# Changing a minibinder against a plasmid stabilization system protein

The target is a plasmid stabilization system protein from Alphaproteobacteria.

Target sequence: MVRLTRSAAFLDDLKNTLRTSEESWGRDGRVRYALLVTRALNDLAGDPSRNGVREVSGRPGVFGYHLRHSRDAVPTGHRIGRPRHVVFFQLGDDQQVVRLLRLLHDRMLPSLWMASGDDVL

Starting binder sequence: SDEEFLKELEELLEKAEKKYEEAYKEGKMTKELIKKFEKIDMAEDYLEYAKENGISIKEAKDKFEKKMKEIKELLQ

Folding the sequences together gives this model.
């Protein structure tokens, strides 16, 4: 397991995502998103090059990991049905730390996660 | 009926996705419009969650009716 560090921007993104989920679907929605994010961070700490990790085009050393790749590892009954967020991170200290940068909805970077094959990646 | 409600909700979600695609292709996406689509995506998430876990639409109808109104406003 590698160490994780959480930037202020990542923490703000997470807080906003959890708040929006709670406003829309109550405590249950908030809990389900929190479980998914926690699982995804543990998956990245276990293997920062796992399936689903992609390098961001034009930003060497910056990676994205769409939460959908950790969905099925969350216990049945607590899963997010259609995850839409991407964790952006860097690898530091000779790949001994994952530096969490952002947690963004994939519609904010549509060409990165849509099936179009857009050059923006 | 619950079946008619679900069909209307799914049709509204499909129309919302087409509006998103149109706005994106025409270069008309704004941060405000993206935030509205994020709220709609949460309705899609809960719908898939309910189907997967056997939760009746009846149990969540008030929340889905509210989301349908928000989607209809977006599609104006």

All structures, and the binding outcomes drawn from them, are computed rather than measured.

## Variant 1: Glu17Asp

When Glu17Asp is applied to the starting binder, binding is predicted to weaken. The change keeps a negative charge in helix 1 but shortens the side chain by one carbon. Neither design can be placed reliably on the target, so contacts offer no explanation. The starting design remains the template, the best design so far, on which the next variant is built.

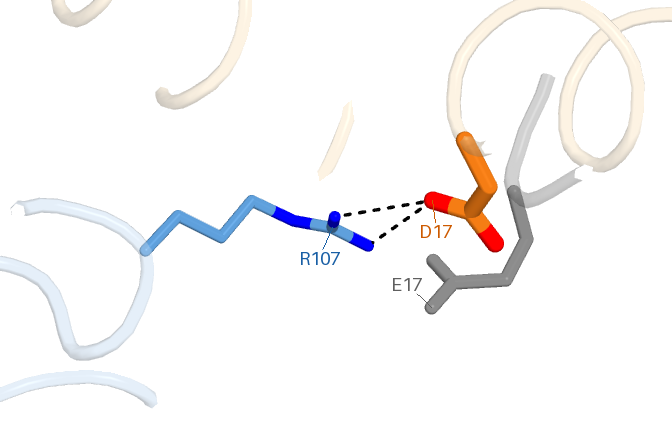
Glu17Asp near target Arg107, with the old side chain gray, the new one orange and the target residue blue. Each close-up shows one of several predicted models, with close polar atoms joined by dashes; the description keeps to bonds found in a majority of the models.

## Variant 2: Glu17Gly, Ile34Leu and Glu48Phe

Under Glu17Gly, Ile34Leu and Glu48Phe, predicted binding is worse. Two negative charges disappear and glycine may loosen helix 1, but without a dependable model of the complex, the cause is unknown. The template stays.

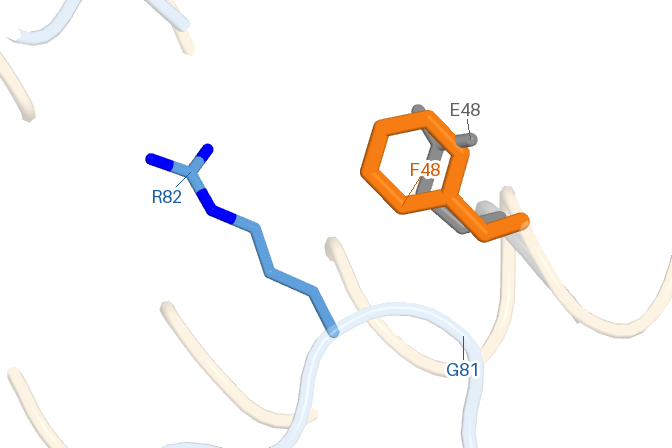
Glu48Phe with target Gly81 and Arg82.

## Variant 3: Glu38Asp, Asp41Asn and Ala43Val

If we introduce Glu38Asp, Asp41Asn and Ala43Val, we can expect looser binding. All three put residues with lower helical preference into helix 2, which might matter, but the binder's placement is still uncertain. None is kept.

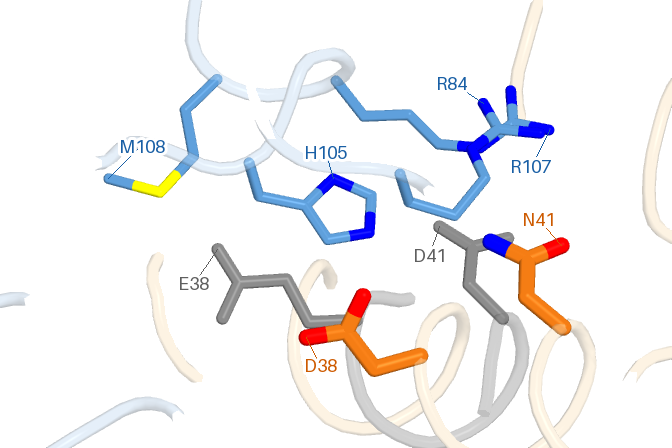
Asp41Asn and Glu38Asp with target Arg84, His105, Arg107 and Met108.

## Variant 4: Ala60Thr

The Ala60Thr variant's predicted affinity decreases. A small residue in a binder loop becomes branched and polar. Again there are no trustworthy contacts to interpret, and alanine stays.

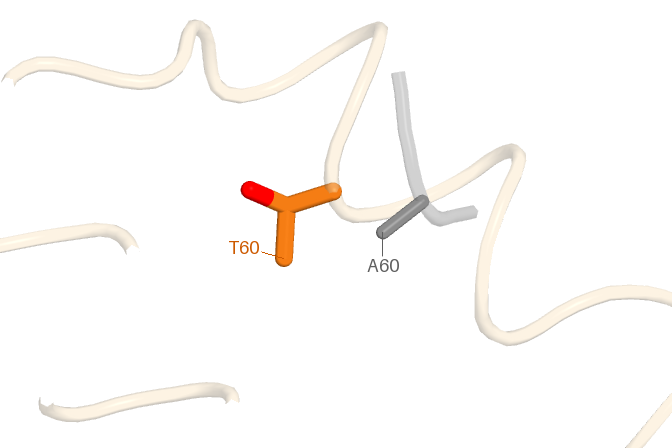
Ala60Thr, with no target residue close enough to draw.

## Variant 5: Leu13Phe, Ile34Leu and Asp62Glu

When Leu13Phe, Ile34Leu and Asp62Glu are applied, binding is predicted to strengthen. The binder now takes a well-defined position, with Leu34 in helix 2 resting against target Arg107 and Met108. Leucine suits both the methionine and the hydrocarbon stem of the arginine.

Binder Phe13 in helix 1 and Glu62 in helix 3 make no consistent target contact. They could still act through the fold, so the gain belongs to the group. All three enter the template.

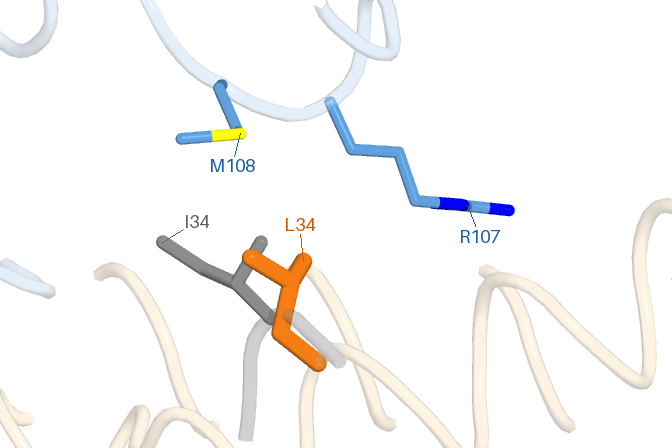
Ile34Leu with target Arg107 and Met108.

## Variant 6: Glu17Asp

Under Glu17Asp, predicted binding is worse than the new template's. Binder Glu17 forms a salt bridge with target Arg107, whereas the aspartate version has no reliable placement. This particular template may be too lightly anchored to accommodate a shorter acid. The change is set aside.

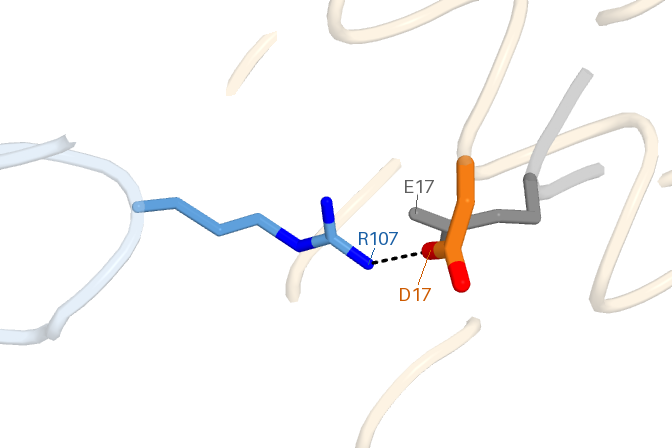
Glu17Asp beside target Arg107.

## Variant 7: Glu17Asp and Glu38Met

If we introduce Glu17Asp together with Glu38Met, we can expect much tighter binding. Here binder Asp17 preserves the salt bridge to target Arg107. In helix 2, Glu38 lies against target His105, while its replacement reaches both His105 and Met108.

Since Glu17Asp alone is unfavorable on the same template, the comparison points to Glu38Met. A flexible, nonpolar side chain probably fits this patch better than a carboxylate, which is costly to withdraw from water. Both changes are carried forward.

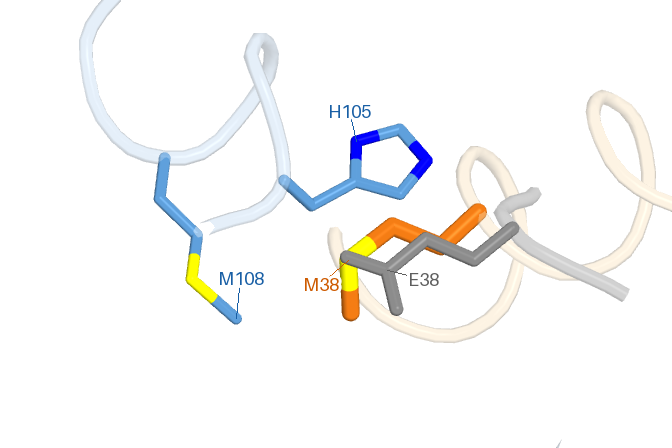
Glu38Met with target His105 and Met108.

## Variant 8: Tyr49Met and Glu52Leu

With Tyr49Met and Glu52Leu, the variant's predicted affinity decreases. In helix 2, Met49 retains the tyrosine's contact with target Arg32. Leu52 touches target Arg71 but cannot replace the glutamate's salt bridges to Arg71 and Arg79. Their loss plausibly outweighs a new contact between binder Asp45 and target Arg82, although neither change is tested alone. The template stays.

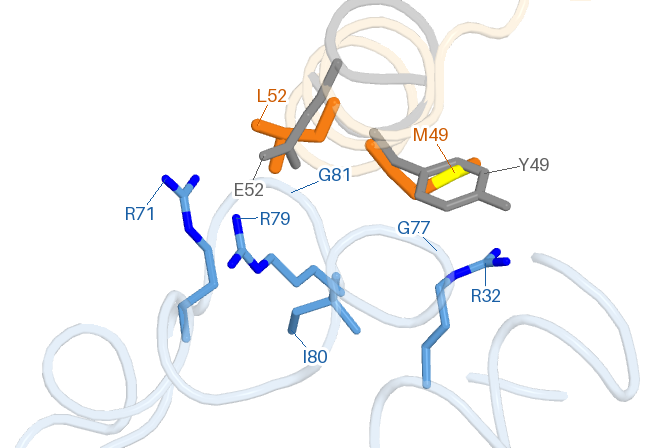
Tyr49Met and Glu52Leu with target residues including Arg32, Arg71 and Arg79.

## Variant 9: Glu44Arg and Glu52Gln

When Glu44Arg and Glu52Gln are applied, binding is predicted to weaken greatly. Binder Glu44 forms a salt bridge with target Arg82; Arg44 still touches that residue but brings positive charge close to it and to target Arg107. Binder Gln52 trades the bridges to target Arg71 and Arg79 for a hydrogen bond to Arg71.

Binder Tyr49 gains a hydrogen bond to the target's Gly77 backbone, apparently too little to offset the poorer charge pairing along helix 2. Neither change is kept.

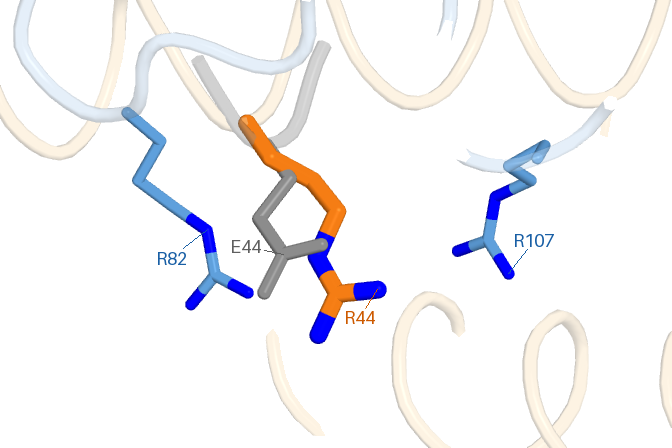
Glu44Arg with target Arg82 and Arg107.

## Variant 10: Tyr20Val, Met38Gln and Glu48Arg

Under Tyr20Val, Met38Gln and Glu48Arg, predicted binding is far worse. In helix 1, Val20 contacts target Arg107 and Met114 but loses the tyrosine's hydrogen bond to the Arg107 backbone. In helix 2, polar Gln38 stays against target His105 but loses Met108. Binder Arg48 keeps the contact with target Gly81 while pressing against the like-charged Arg82.

Any of these could contribute, despite new contacts from binder Tyr24 to target Arg107 and from binder Met42 to target Trp25. The template is unchanged.

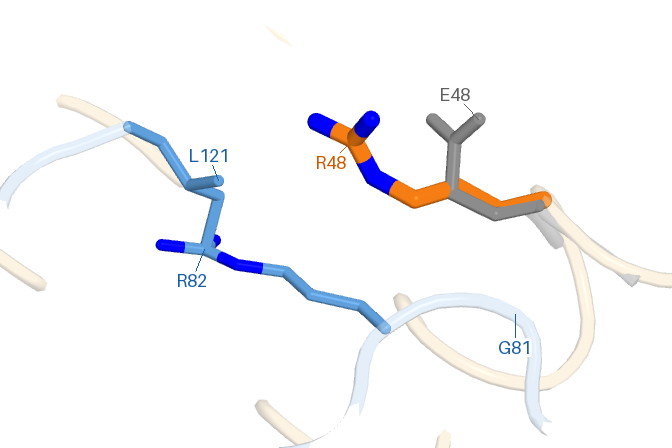
Glu48Arg with target Gly81, Arg82 and Leu121.

## Variant 11: Lys61Arg

If we introduce Lys61Arg, we can expect roughly steady binding. This helix 3 position keeps its positive charge, and neither side chain consistently meets the target, which probably explains the indifference. The template retains lysine.

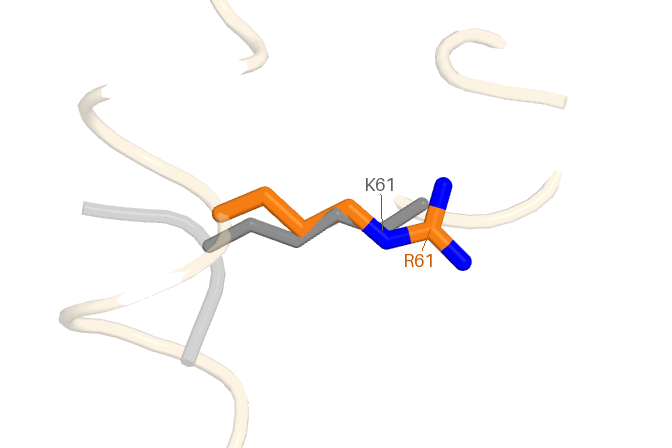
Lys61Arg, with no target residue near enough to show.

## Variant 12: Tyr46Lys

The Tyr46Lys variant's predicted affinity increases. Like tyrosine, this helix 2 lysine lies against target Trp25, but it also brings positive charge near target Arg32, so its own contacts do not explain the gain.

The benefit may come from its neighbors. Binder Met42 exchanges a backbone hydrogen bond to target Trp25 for packing against it, and binder Phe64 joins that packing. Binder Tyr49 also gains a hydrogen bond to the target's Gly77 backbone. Removing the bulky ring perhaps lets these surfaces settle together. This variant becomes the template.

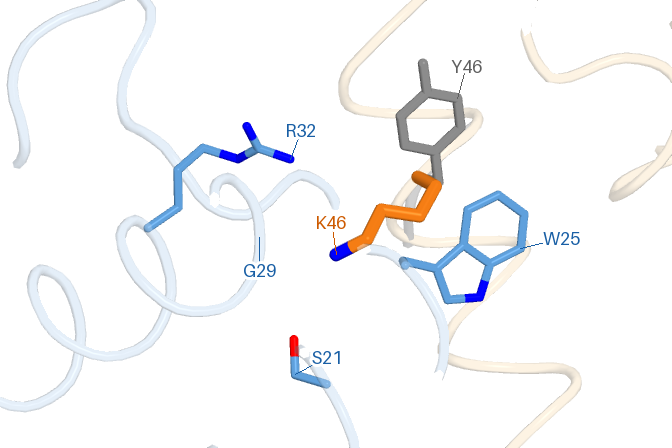
Tyr46Lys with target Ser21, Trp25, Gly29 and Arg32.

## Variant 13: Tyr24Arg and Met42Ile

When Tyr24Arg and Met42Ile are applied, binding is predicted to weaken sharply. Position 24 in helix 1 only grazes the target, at Arg107 before and at Met114 and Asp118 afterward. In helix 2, Met42 spans target Thr20, Ser21 and Trp25, whereas Ile42 meets just Ser24.

New contacts form around target Ser24 and Trp25, but binder Asp41 loses its hydrogen bond and packing with target His105. The pair seems to disturb how helix 2 sits, and is dropped.

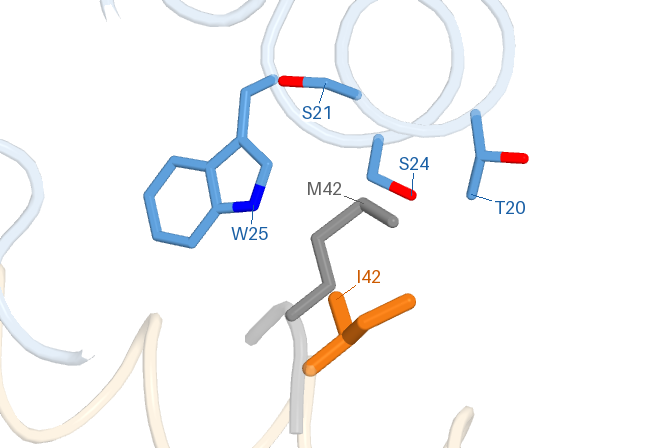
Met42Ile with target Thr20, Ser21, Ser24 and Trp25.

## Variant 14: Met42Ile and Asp45Asn

Under Met42Ile and Asp45Asn, predicted binding is far worse. In the template, Met42 rests on a target helix, while Asp45 hydrogen bonds to the loop backbone at target Gly81 and Arg82, a role well suited to a carboxylate. The variant cannot be positioned reliably, so its contacts are unknown. The template stays.

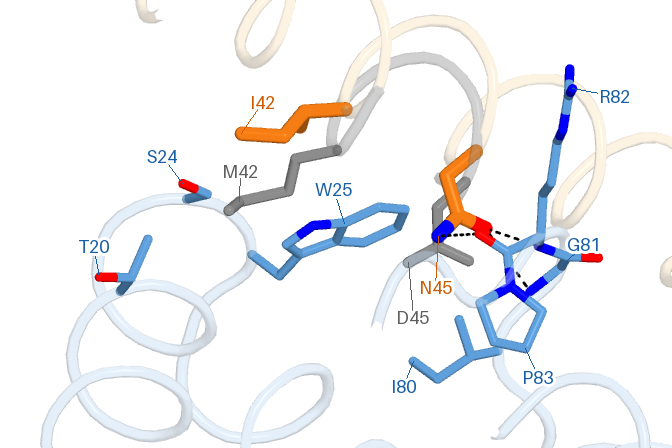
Asp45Asn and Met42Ile with target residues including Thr20, Trp25, Gly81 and Arg82.

## Variant 15: Tyr24Arg, Met42Ile and Asp45Asn

If we introduce Tyr24Arg, Met42Ile and Asp45Asn, we can expect much looser binding. Binder Arg24 lies against target Pro110 and Met114. Binder Asn45 keeps the backbone hydrogen bonds to target Gly81 and Arg82, and adds packing there and on Trp25.

However, binder Ile42 again moves to target Ser24, and binder Asp41 again loses target His105. The added contacts apparently cannot compensate for the displaced ones or the missing charge. None of these changes is kept.

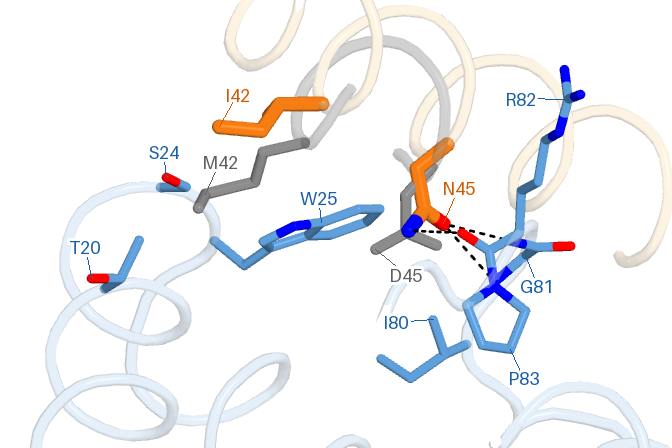
Asp45Asn and Met42Ile with target residues including Ser24, Trp25, Gly81 and Arg82.

## Variant 16: Met42Ile and Ala43Gly

With Met42Ile and Ala43Gly, the variant's predicted affinity falls steeply. Both original residues touch target Trp25. Glycine removes alanine's methyl group and makes a helix more flexible, so the pair may undermine that surface, though no dependable complex emerges to confirm this. The template stands.

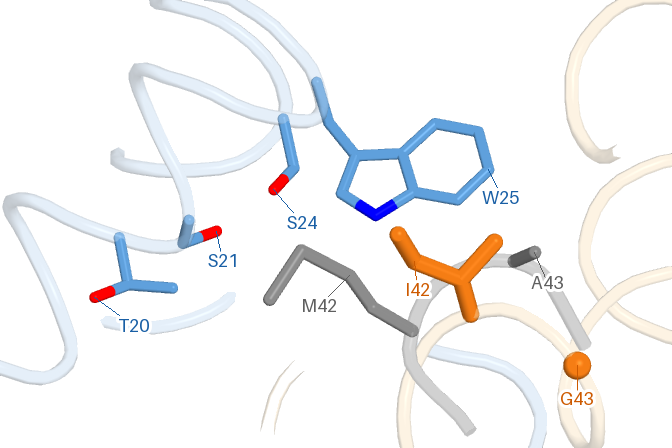
Met42Ile and Ala43Gly with target Thr20, Ser21, Ser24 and Trp25.

## Variant 17: Glu26Ser and Asp45Asn

When Glu26Ser and Asp45Asn are applied, binding is predicted to weaken greatly. Position 26 in helix 1 has no lasting target contact in either form. Binder Asn45 touches target Trp25 and Arg82, keeping the backbone hydrogen bond to Arg82 but losing the one to Gly81.

The binder shifts, gaining contacts through Lys46 and Tyr49. It loses Phe37's packing against target Arg107, Asp41's hydrogen bond to target His105 and Met42's contact with target Thr20. Asp45 may help align helix 2, although both changes remove negative charge. Neither is kept.

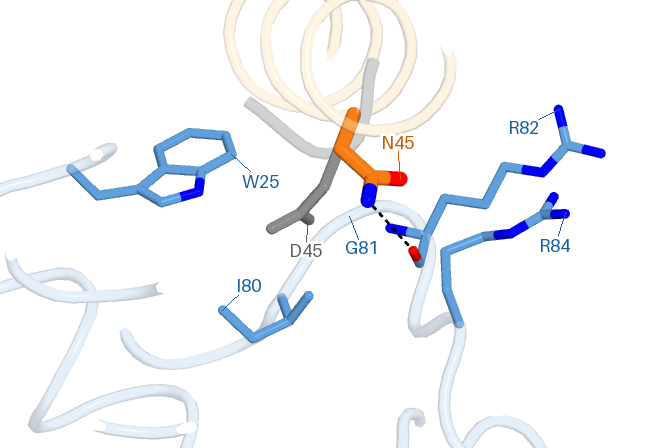
Asp45Asn with target Trp25, Ile80, Gly81, Arg82 and Arg84.

## Variant 18: Ala43Gly and Asp45Asn

Under Ala43Gly and Asp45Asn, predicted binding is far worse. The binder gives up a methyl group beside target Trp25 and a charge beside target Gly81 and Arg82. Both losses could matter, but the variant's placement is too uncertain to tell. The template stays.

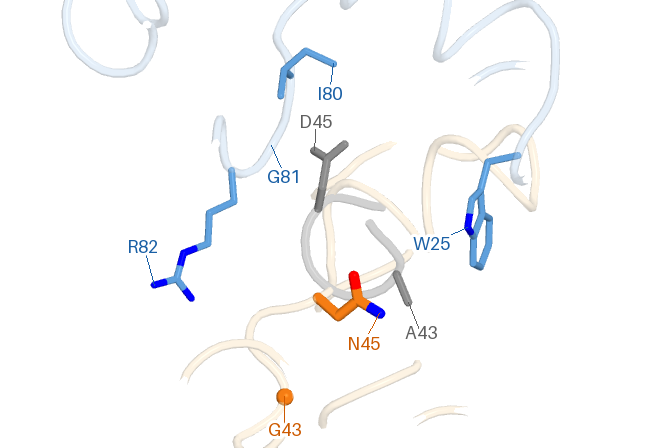
Asp45Asn and Ala43Gly, laid onto the template's pose, with target Trp25, Ile80, Gly81 and Arg82.

## Variant 19: Met42Ile

If we introduce Met42Ile alone, we can expect looser binding. Contact with target Thr20, Ser21 and Trp25 gives way to contact with Ser24, and binder Asp41 loses target His105, despite new contacts from binder Asp45 and Lys46. Both side chains are hydrophobic, so shape is the likely cause: isoleucine is shorter and branches near the backbone.

The predicted loss is smaller than when Tyr24Arg, Ala43Gly or Asp45Asn accompanies it, suggesting that each adds a cost alongside Ile42. Methionine stays.

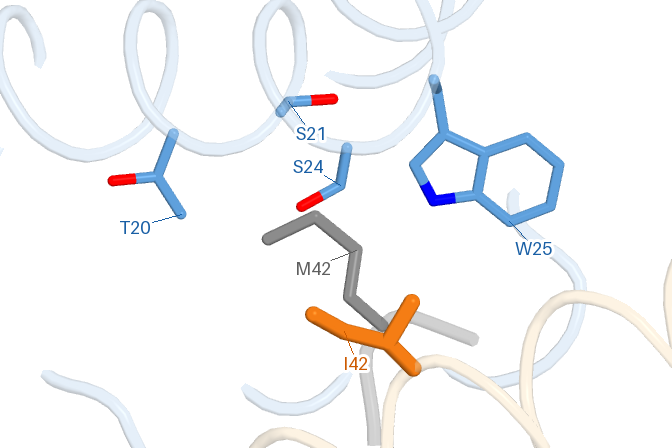
Met42Ile beside target Thr20, Ser21, Ser24 and Trp25.

## The final design

Variant 12 is the best overall, with much stronger predicted binding than the starting design and a confidently modelled interface. It carries Leu13Phe, Glu17Asp, Ile34Leu, Glu38Met, Tyr46Lys and Asp62Glu.

Final sequence: SDEEFLKELEELFEKADKKYEEAYKEGKMTKELLKKFMKIDMAEDKLEYAKENGISIKEAKEKFEKKMKEIKELLQ

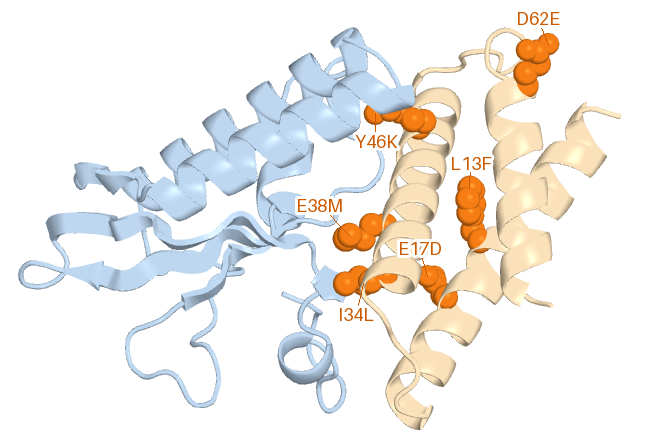
The whole final complex, with the target pale blue, the binder pale orange and side chains that differ from the start as orange spheres.

## What this target wants from a binder

The predictions favor an interface built mainly on helix 2, with acids facing the target's arginines. Binder Asp41 pairs with target Arg84 and Arg107, Glu44 with target Arg82, and Glu52 with target Arg71 and Arg79. Binder Asp45 and Tyr49 hydrogen bond to the target's loop backbone. From helix 1, Asp17 and Tyr20 engage the charge and backbone, respectively, of target Arg107.

They also favor long, flexible, nonpolar side chains at two patches. Binder Met38 covers target His105 and Met108, while binder Leu34 and Phe37 rest against nearby Arg107. Binder Met42 spans target Thr20, Ser21 and Trp25, with binder Ala43, Lys46, Lys63 and Phe64 also meeting the tryptophan. At position 46, lysine is preferred to tyrosine.

The predictions argue against isoleucine at binder position 42. On evidence from combined changes only, they also discourage arginine at 44 or 48, neutral replacements for Asp45 or Glu52, glutamine at 38 and glycine at 43.